# A nanobody at the surface of a prolyl isomerase

One glutamate, set in a loop of the target, is touched by all three CDRs of the starting nanobody. The target is a peptidyl-prolyl cis-trans isomerase, a type of enzyme that speeds rotation about the peptide bond preceding proline. None of these binders has been made or assayed, so every structure and binding effect here is computed.

Target: MTDQVQKEYIKVETKYGNVFFEFFEQDAPKHVAAFKKLTKDGFYNGLVFHRVVSDFVAQTGDPTGTGTGGPGYNLKAEFNDRPHVRGALGMARAGHPDSAGSQFYFVLKDARFLDHEYTVFGQVVKGMEVVDQIVQGDKMDKVTLVTEID

Starting nanobody: EVQLVESGGGLVQPGGSLRLSCAASGVTFSTYTMGWFRQAPGKGREFVATHMRYSSGSRTNYADSVKGRFTISRDNAGNSVYLQMNSLRAEDTAVYYCLFLKYDGGGPSPSDIYWGQGTQVTVSS

Here is the predicted structure of the unmutated complex.
């Protein structure tokens, strides 16, 4: 008898409330696995939204807060058919397509011109109104894997 | 400033072929994507095909609806891309827009995107 596999979500705690997003494991399996690992290690706790562009993206996940940092490794691109619609999660990268690391962004407004140029790995399922309040310099107070959305 | 000029659109019967061209001028970046999006009446712009250029290679991608029928290519010396469209269907009728997307920072930016004026493709019997 095997245990039932439970779906995992990310819970992001901010001063405005909580954000929950789901993963697209089939579309971006290596990116999702890396994100889960960094989350379990506490890597994302306390990191700032170092770049927020109105009606476009809120970007975070850089331990240095400068836009140039990462986890010490790169991920190969997993470009896929998931669209950059409001609430999508994309992996930031440098010019090389295989240069994603730990930085990611929330899509604030549909940006379909990014489709197939950046890896989409998830989608906000609750708290998009919290994401809308984020400004540059705000923090992810705590980032955890959870199995229930509250 | 990057400027894009599309050409090659027109009227064609189902099953026919067309070749679109897009020439980019003002390119000062070594890593960029050029490609094609299309917009049918009453719909948003949708992905068709892209050619990404980077320091150690290149990468192409196609929408599922055009795989095996459309081929994107670029010239080796210039900043032009071509879309060879074979086995055209009525559903391919749209304005086709050239895209130029640059990569000179740590993530997506609104200033990374350039669009052409569009060229009409009409597939009708």

Residues are numbered sequentially along each chain, not by an antibody scheme. Each variant is built on, and compared with, the best design so far, called the incumbent.

## The CDR3 tip and the flanking loops

How is binding affected by G106Y?

Prediction: Positively. The CDR3 glycine offers only a backbone hydrogen bond to target Q59. Tyrosine keeps it, nestles against target A92, R93, A94 and Q103, and hydrogen-bonds to the backbone of target S99 and G101. Filling space that glycine leaves empty probably explains the gain. G106Y is carried forward.

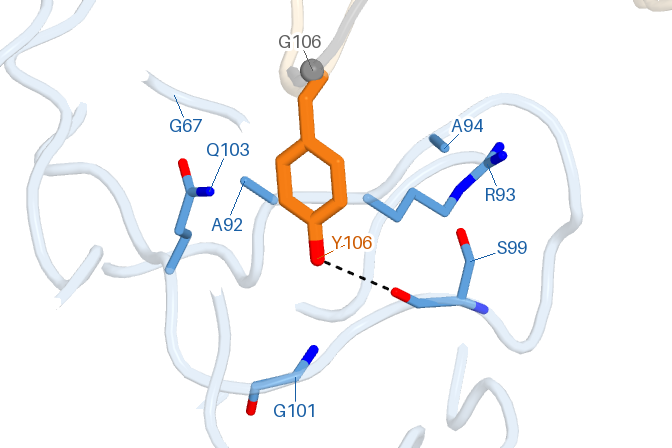
G106Y beside target A92, R93, A94, S99, G101 and Q103, with the old side chain gray, the new one orange and target residues blue. These views use one predicted model apiece and draw its polar contacts as dashes; the text counts only contacts that most of the models share.

If the binder carried T33R+Y54N, would its binding get stronger?

Prediction: No, it would weaken greatly. In CDR1, arginine replaces threonine's hydrogen bond to target E117 with a salt bridge, but brings its positive charge close to target R93. In CDR2, asparagine gives up tyrosine's contact with target H96 and only grazes P97. Repulsion, lost ring contact or both could outweigh the salt bridge.

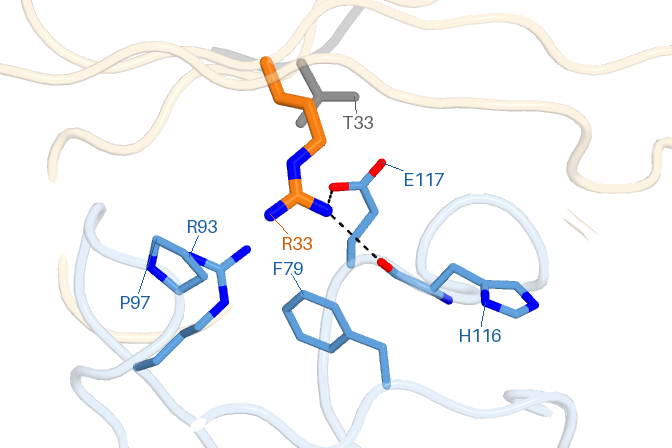
T33R near target R93, H116 and E117.

How does T33A+G107D stack up against the incumbent?

Prediction: Far behind it. The variant has no reliably modelled placement, so its contacts cannot be read. Alanine lacks the hydroxyl that binder T33 offers target E117. Aspartate adds bulk and charge where CDR3's G107 bonds backbone to backbone with target R93. Either swap could be responsible.

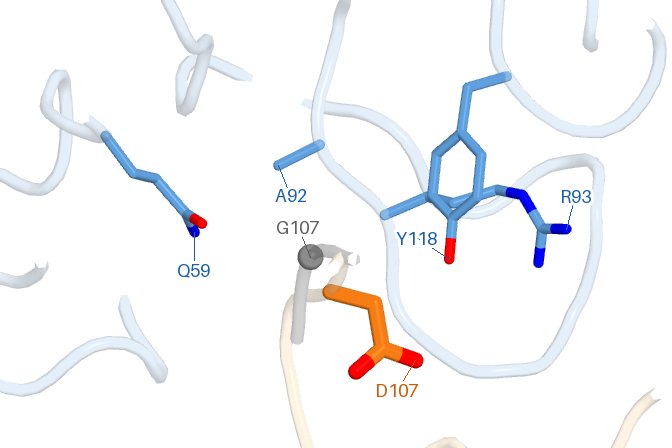
G107D with target Q59, A92, R93 and Y118.

Does the G105S variant bind more tightly than the incumbent?

Prediction: No, about as tightly. This CDR3 glycine only brushes target R93 and A94, and serine makes similarly faint contact with target R51 and R93. The hydroxyl seems to find no useful partner, and the swap is not kept.

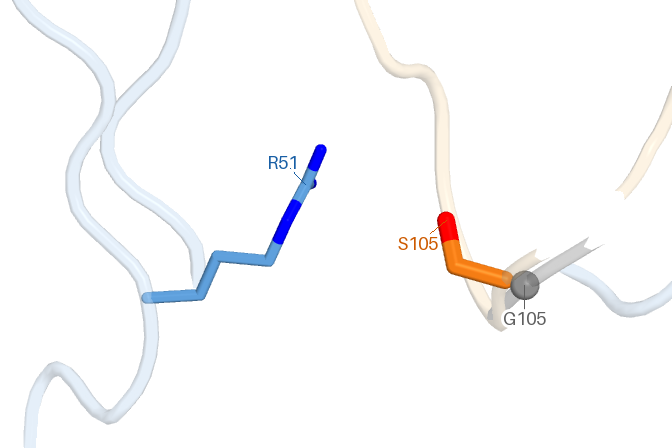
G105S near target R51.

## The hydrophobic pocket and the glutamate

How is binding affected by M52I+P108Y?

Prediction: Very negatively, with no trustworthy model of the complex. In the incumbent, CDR2's M52 lies against target F79 and P97. CDR3's P108 sits among target F56, Y105, L114 and Y118, with its backbone bonded to target R51. Tyrosine may be too big for this pocket, which suits a compact proline, but the branched isoleucine could also be at fault.

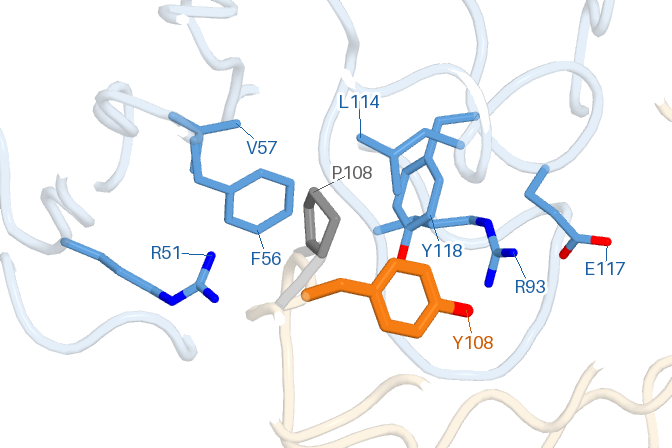
P108Y among target R51, F56, L114 and Y118.

With T33S+S111E, would binding get stronger?

Prediction: Yes, it would. Serine keeps the hydrogen bond to target E117 while shedding threonine's additional packing there. CDR3 position 111 has no lasting target contact as either serine or glutamate. The contacts do not explain the gain, and both swaps join the incumbent.

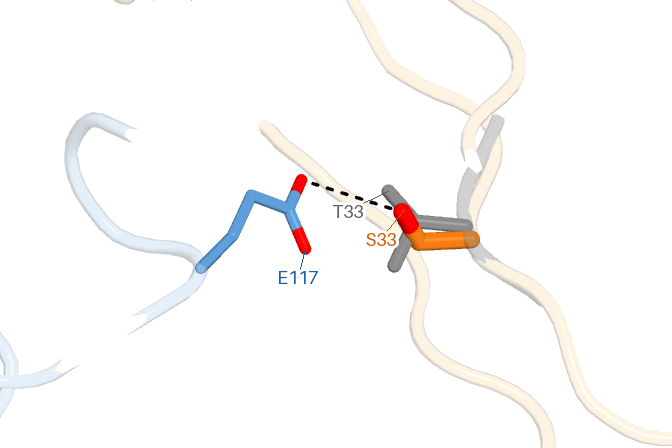
T33S beside target E117.

Where does L101R+I113V stand against the incumbent?

Prediction: Ahead of it. CDR3's leucine merely rests against target E117. Arginine forms a salt bridge with it, lies along target F113 and hydrogen-bonds to that residue's backbone. At binder position 113, valine preserves isoleucine's contact with target F113. The charge pairing is the likelier source of the gain, though neither swap is tested alone. Both are carried forward.

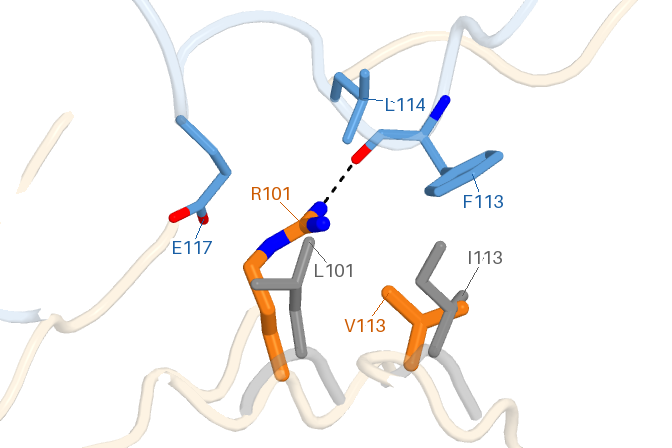
L101R+I113V beside target F113, L114 and E117.

Does P110D+D112S bind more tightly than the incumbent?

Prediction: No, about equally. CDR3's proline touches target V53 and F56, whereas aspartate touches target F56 and F113. The nearby serine loses D112's faint contact with target Y118, while binder G107 gains a backbone hydrogen bond to that tyrosine. These shifts may offset one another, and the incumbent stays.

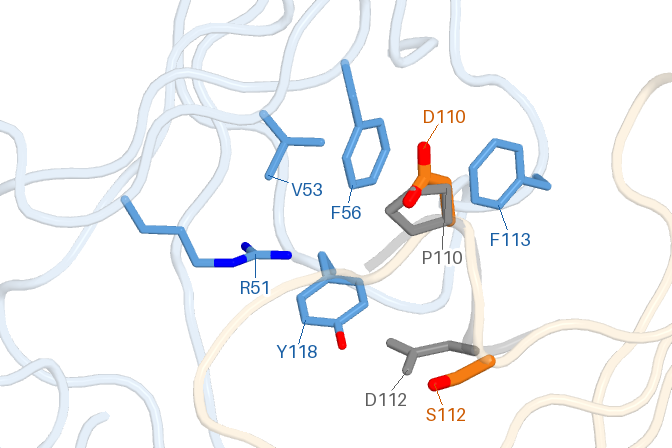
P110D+D112S near target V53, F56, F113 and Y118.

What does G107P+P110I do to binding?

Prediction: It weakens it. Proline at 107 reaches target R51, A92 and Y118, but glycine's backbone bond to target R93 disappears. Binder Y106 also loses its hold on target Q59, A92 and R93. Isoleucine gives up proline's contacts with target V53 and F56 and only skims F113. Moving a rigid proline within CDR3 may distort the loop.

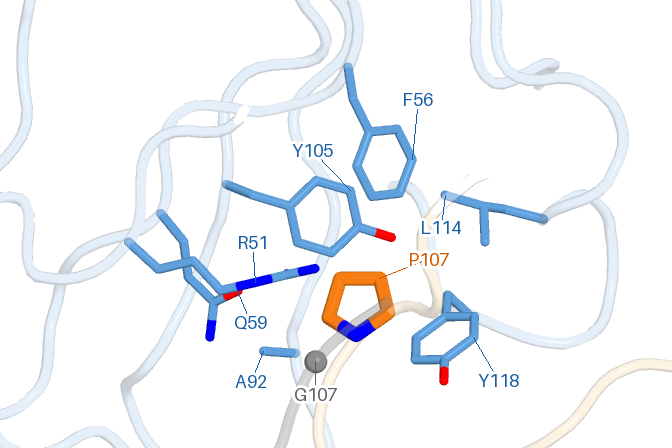
G107P among target R51, Q59, A92 and Y118.

## CDR2 and position 106

If the binder carried T50Y+Y106L, would binding strengthen?

Prediction: No, it would weaken sharply. In CDR2, tyrosine reaches target F79 and H116 but forfeits threonine's hydrogen bond to target E117, and binder M52 loses contact with F79 and E117. Leucine at 106 still meets target Q59, A92, R93 and Q103, without tyrosine's links to A94, S99 and G101. Crowding around E117 is plausible, but the two effects are not separated.

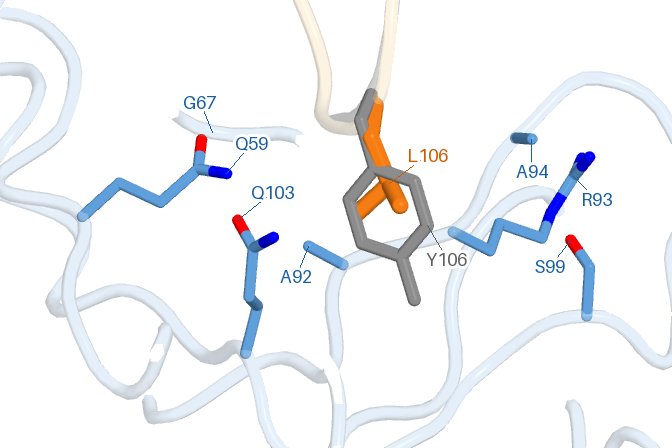
Y106L among target Q59, A92, R93, A94, S99 and Q103.

How does Y54F stack up against the incumbent?

Prediction: Roughly level. Both rings lie against target H96 and P97, suggesting that the hydroxyl of this CDR2 tyrosine adds little. The incumbent is unchanged.

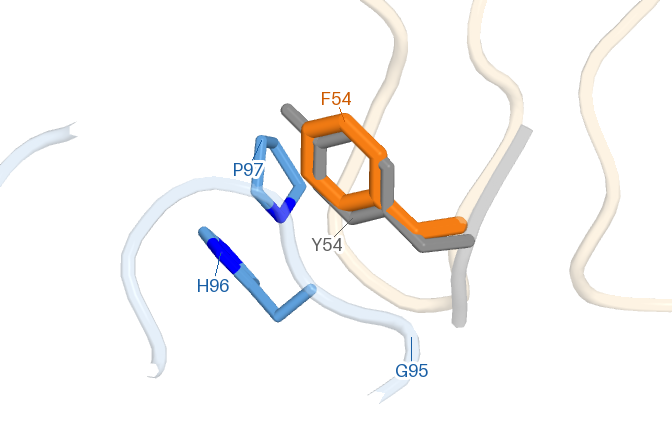
Y54F against target G95, H96 and P97.

Does Y54F+Y106V bind more tightly than the incumbent?

Prediction: No, about as tightly, so it is not adopted. F54 keeps its ring contacts, and binder S56 gains a hydrogen bond to target H96. Valine retains the backbone bond to target Q59 and contact with A92, R93 and Q103, but loses the links to A94, S99 and G101. Since Y54F alone is neutral, those extra links appear dispensable. This also points suspicion toward T50Y in the leucine variant.

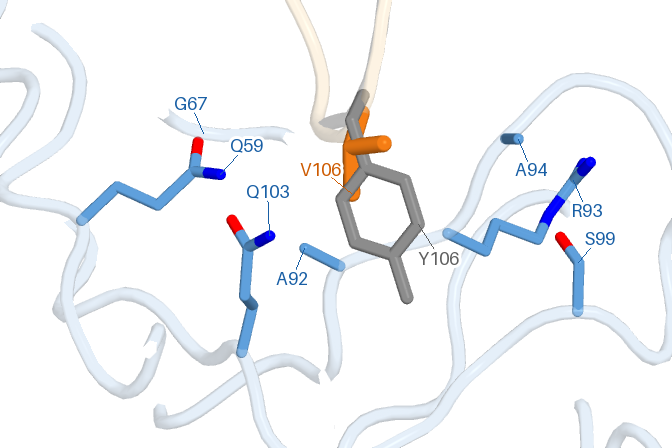
Y106V among target Q59, A92, R93 and Q103.

How is binding affected by M52V+Y106Q?

Prediction: Very negatively. Valine, shorter than methionine, still touches target P97 but no longer reaches F79 or E117. Glutamine keeps the backbone bond to target Q59 and touches G67 and A94, leaving A92, R93 and Q103. Both positions lose packing, and either loss might drive the decline.

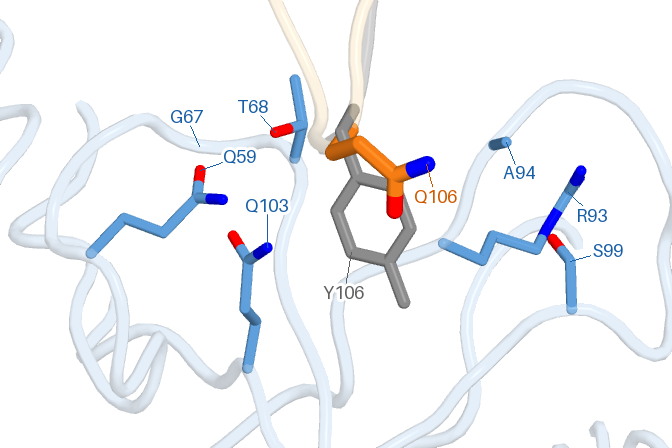
Y106Q near target Q59, G67, R93, A94 and Q103.

## The edges of the site

Would Y54T+R59Y make binding stronger?

Prediction: No, it would weaken instead. Threonine still meets target H96 and P97, though with a smaller side chain. Tyrosine at CDR2 position 59 preserves arginine's contact with target P97 but cannot make its salt bridge to D98. The missing charge pair is a likely cause, and the loss of the ring at 54 may contribute.

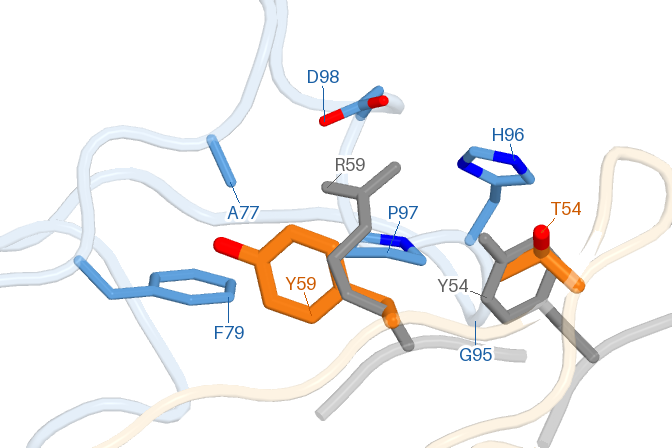
Y54T+R59Y near target H96, P97 and D98.

How does S109L+P110W compare with the incumbent?

Prediction: It falls behind. In CDR3, leucine stays as loosely engaged with target R51 and F56 as serine is. Tryptophan retains proline's contact with target F56 but loses V53, and binder Y106 drops its bond to target G101. The added bulk seems to unsettle the loop without finding new surface.

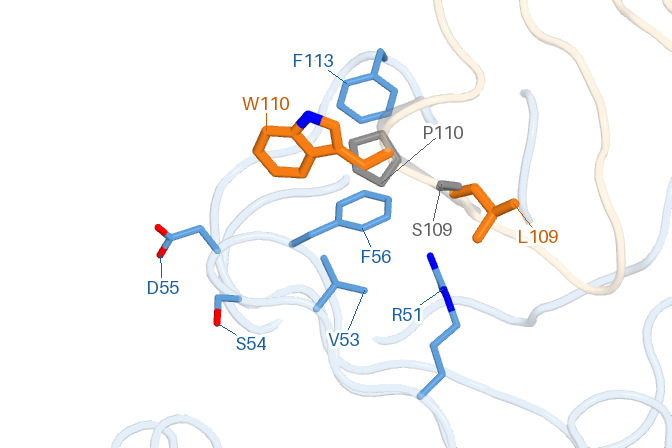
S109L+P110W near target R51, V53, F56 and F113.

## What this target wants

The best design overall carries T33S+L101R+G106Y+S111E+I113V. It is predicted to bind far better than the starting nanobody, with a confidently modelled interface.

Final sequence: EVQLVESGGGLVQPGGSLRLSCAASGVTFSTYSMGWFRQAPGKGREFVATHMRYSSGSRTNYADSVKGRFTISRDNAGNSVYLQMNSLRAEDTAVYYCLFRKYDGYGPSPEDVYWGQGTQVTVSS

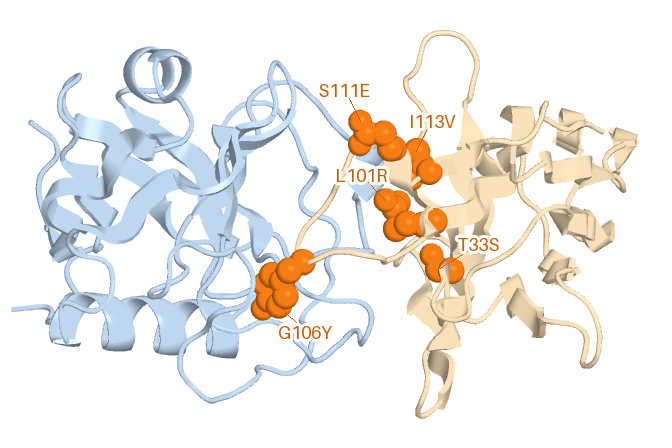
The final complex, with the target pale blue, the binder pale orange and side chains that differ from the start shown as orange spheres.

The predictions favor surrounding target E117 with polar partners: small hydroxyl side chains at binder positions 33 and 50, arginine at 101 and tyrosine at 103. On the target's neighboring loops, they favor methionine at 52 reaching F79, an aromatic ring at 54 against H96 and P97, and arginine at 59 paired with D98.

In CDR3, they favor a side chain at 106 that packs against target A92, R93 and Q103, with tyrosine and valine serving about equally. G107 supplies a backbone bond, and P108 fills the hydrophobic pocket. Binder F37, V113 and W115 cover target F113.

The predictions disfavor variants that put large residues at 33, 50, 108 or 110, replace M52 with a branched residue, replace G107 or remove the charge at 59. Each warning comes from paired swaps, so the blame on any single position remains an inference.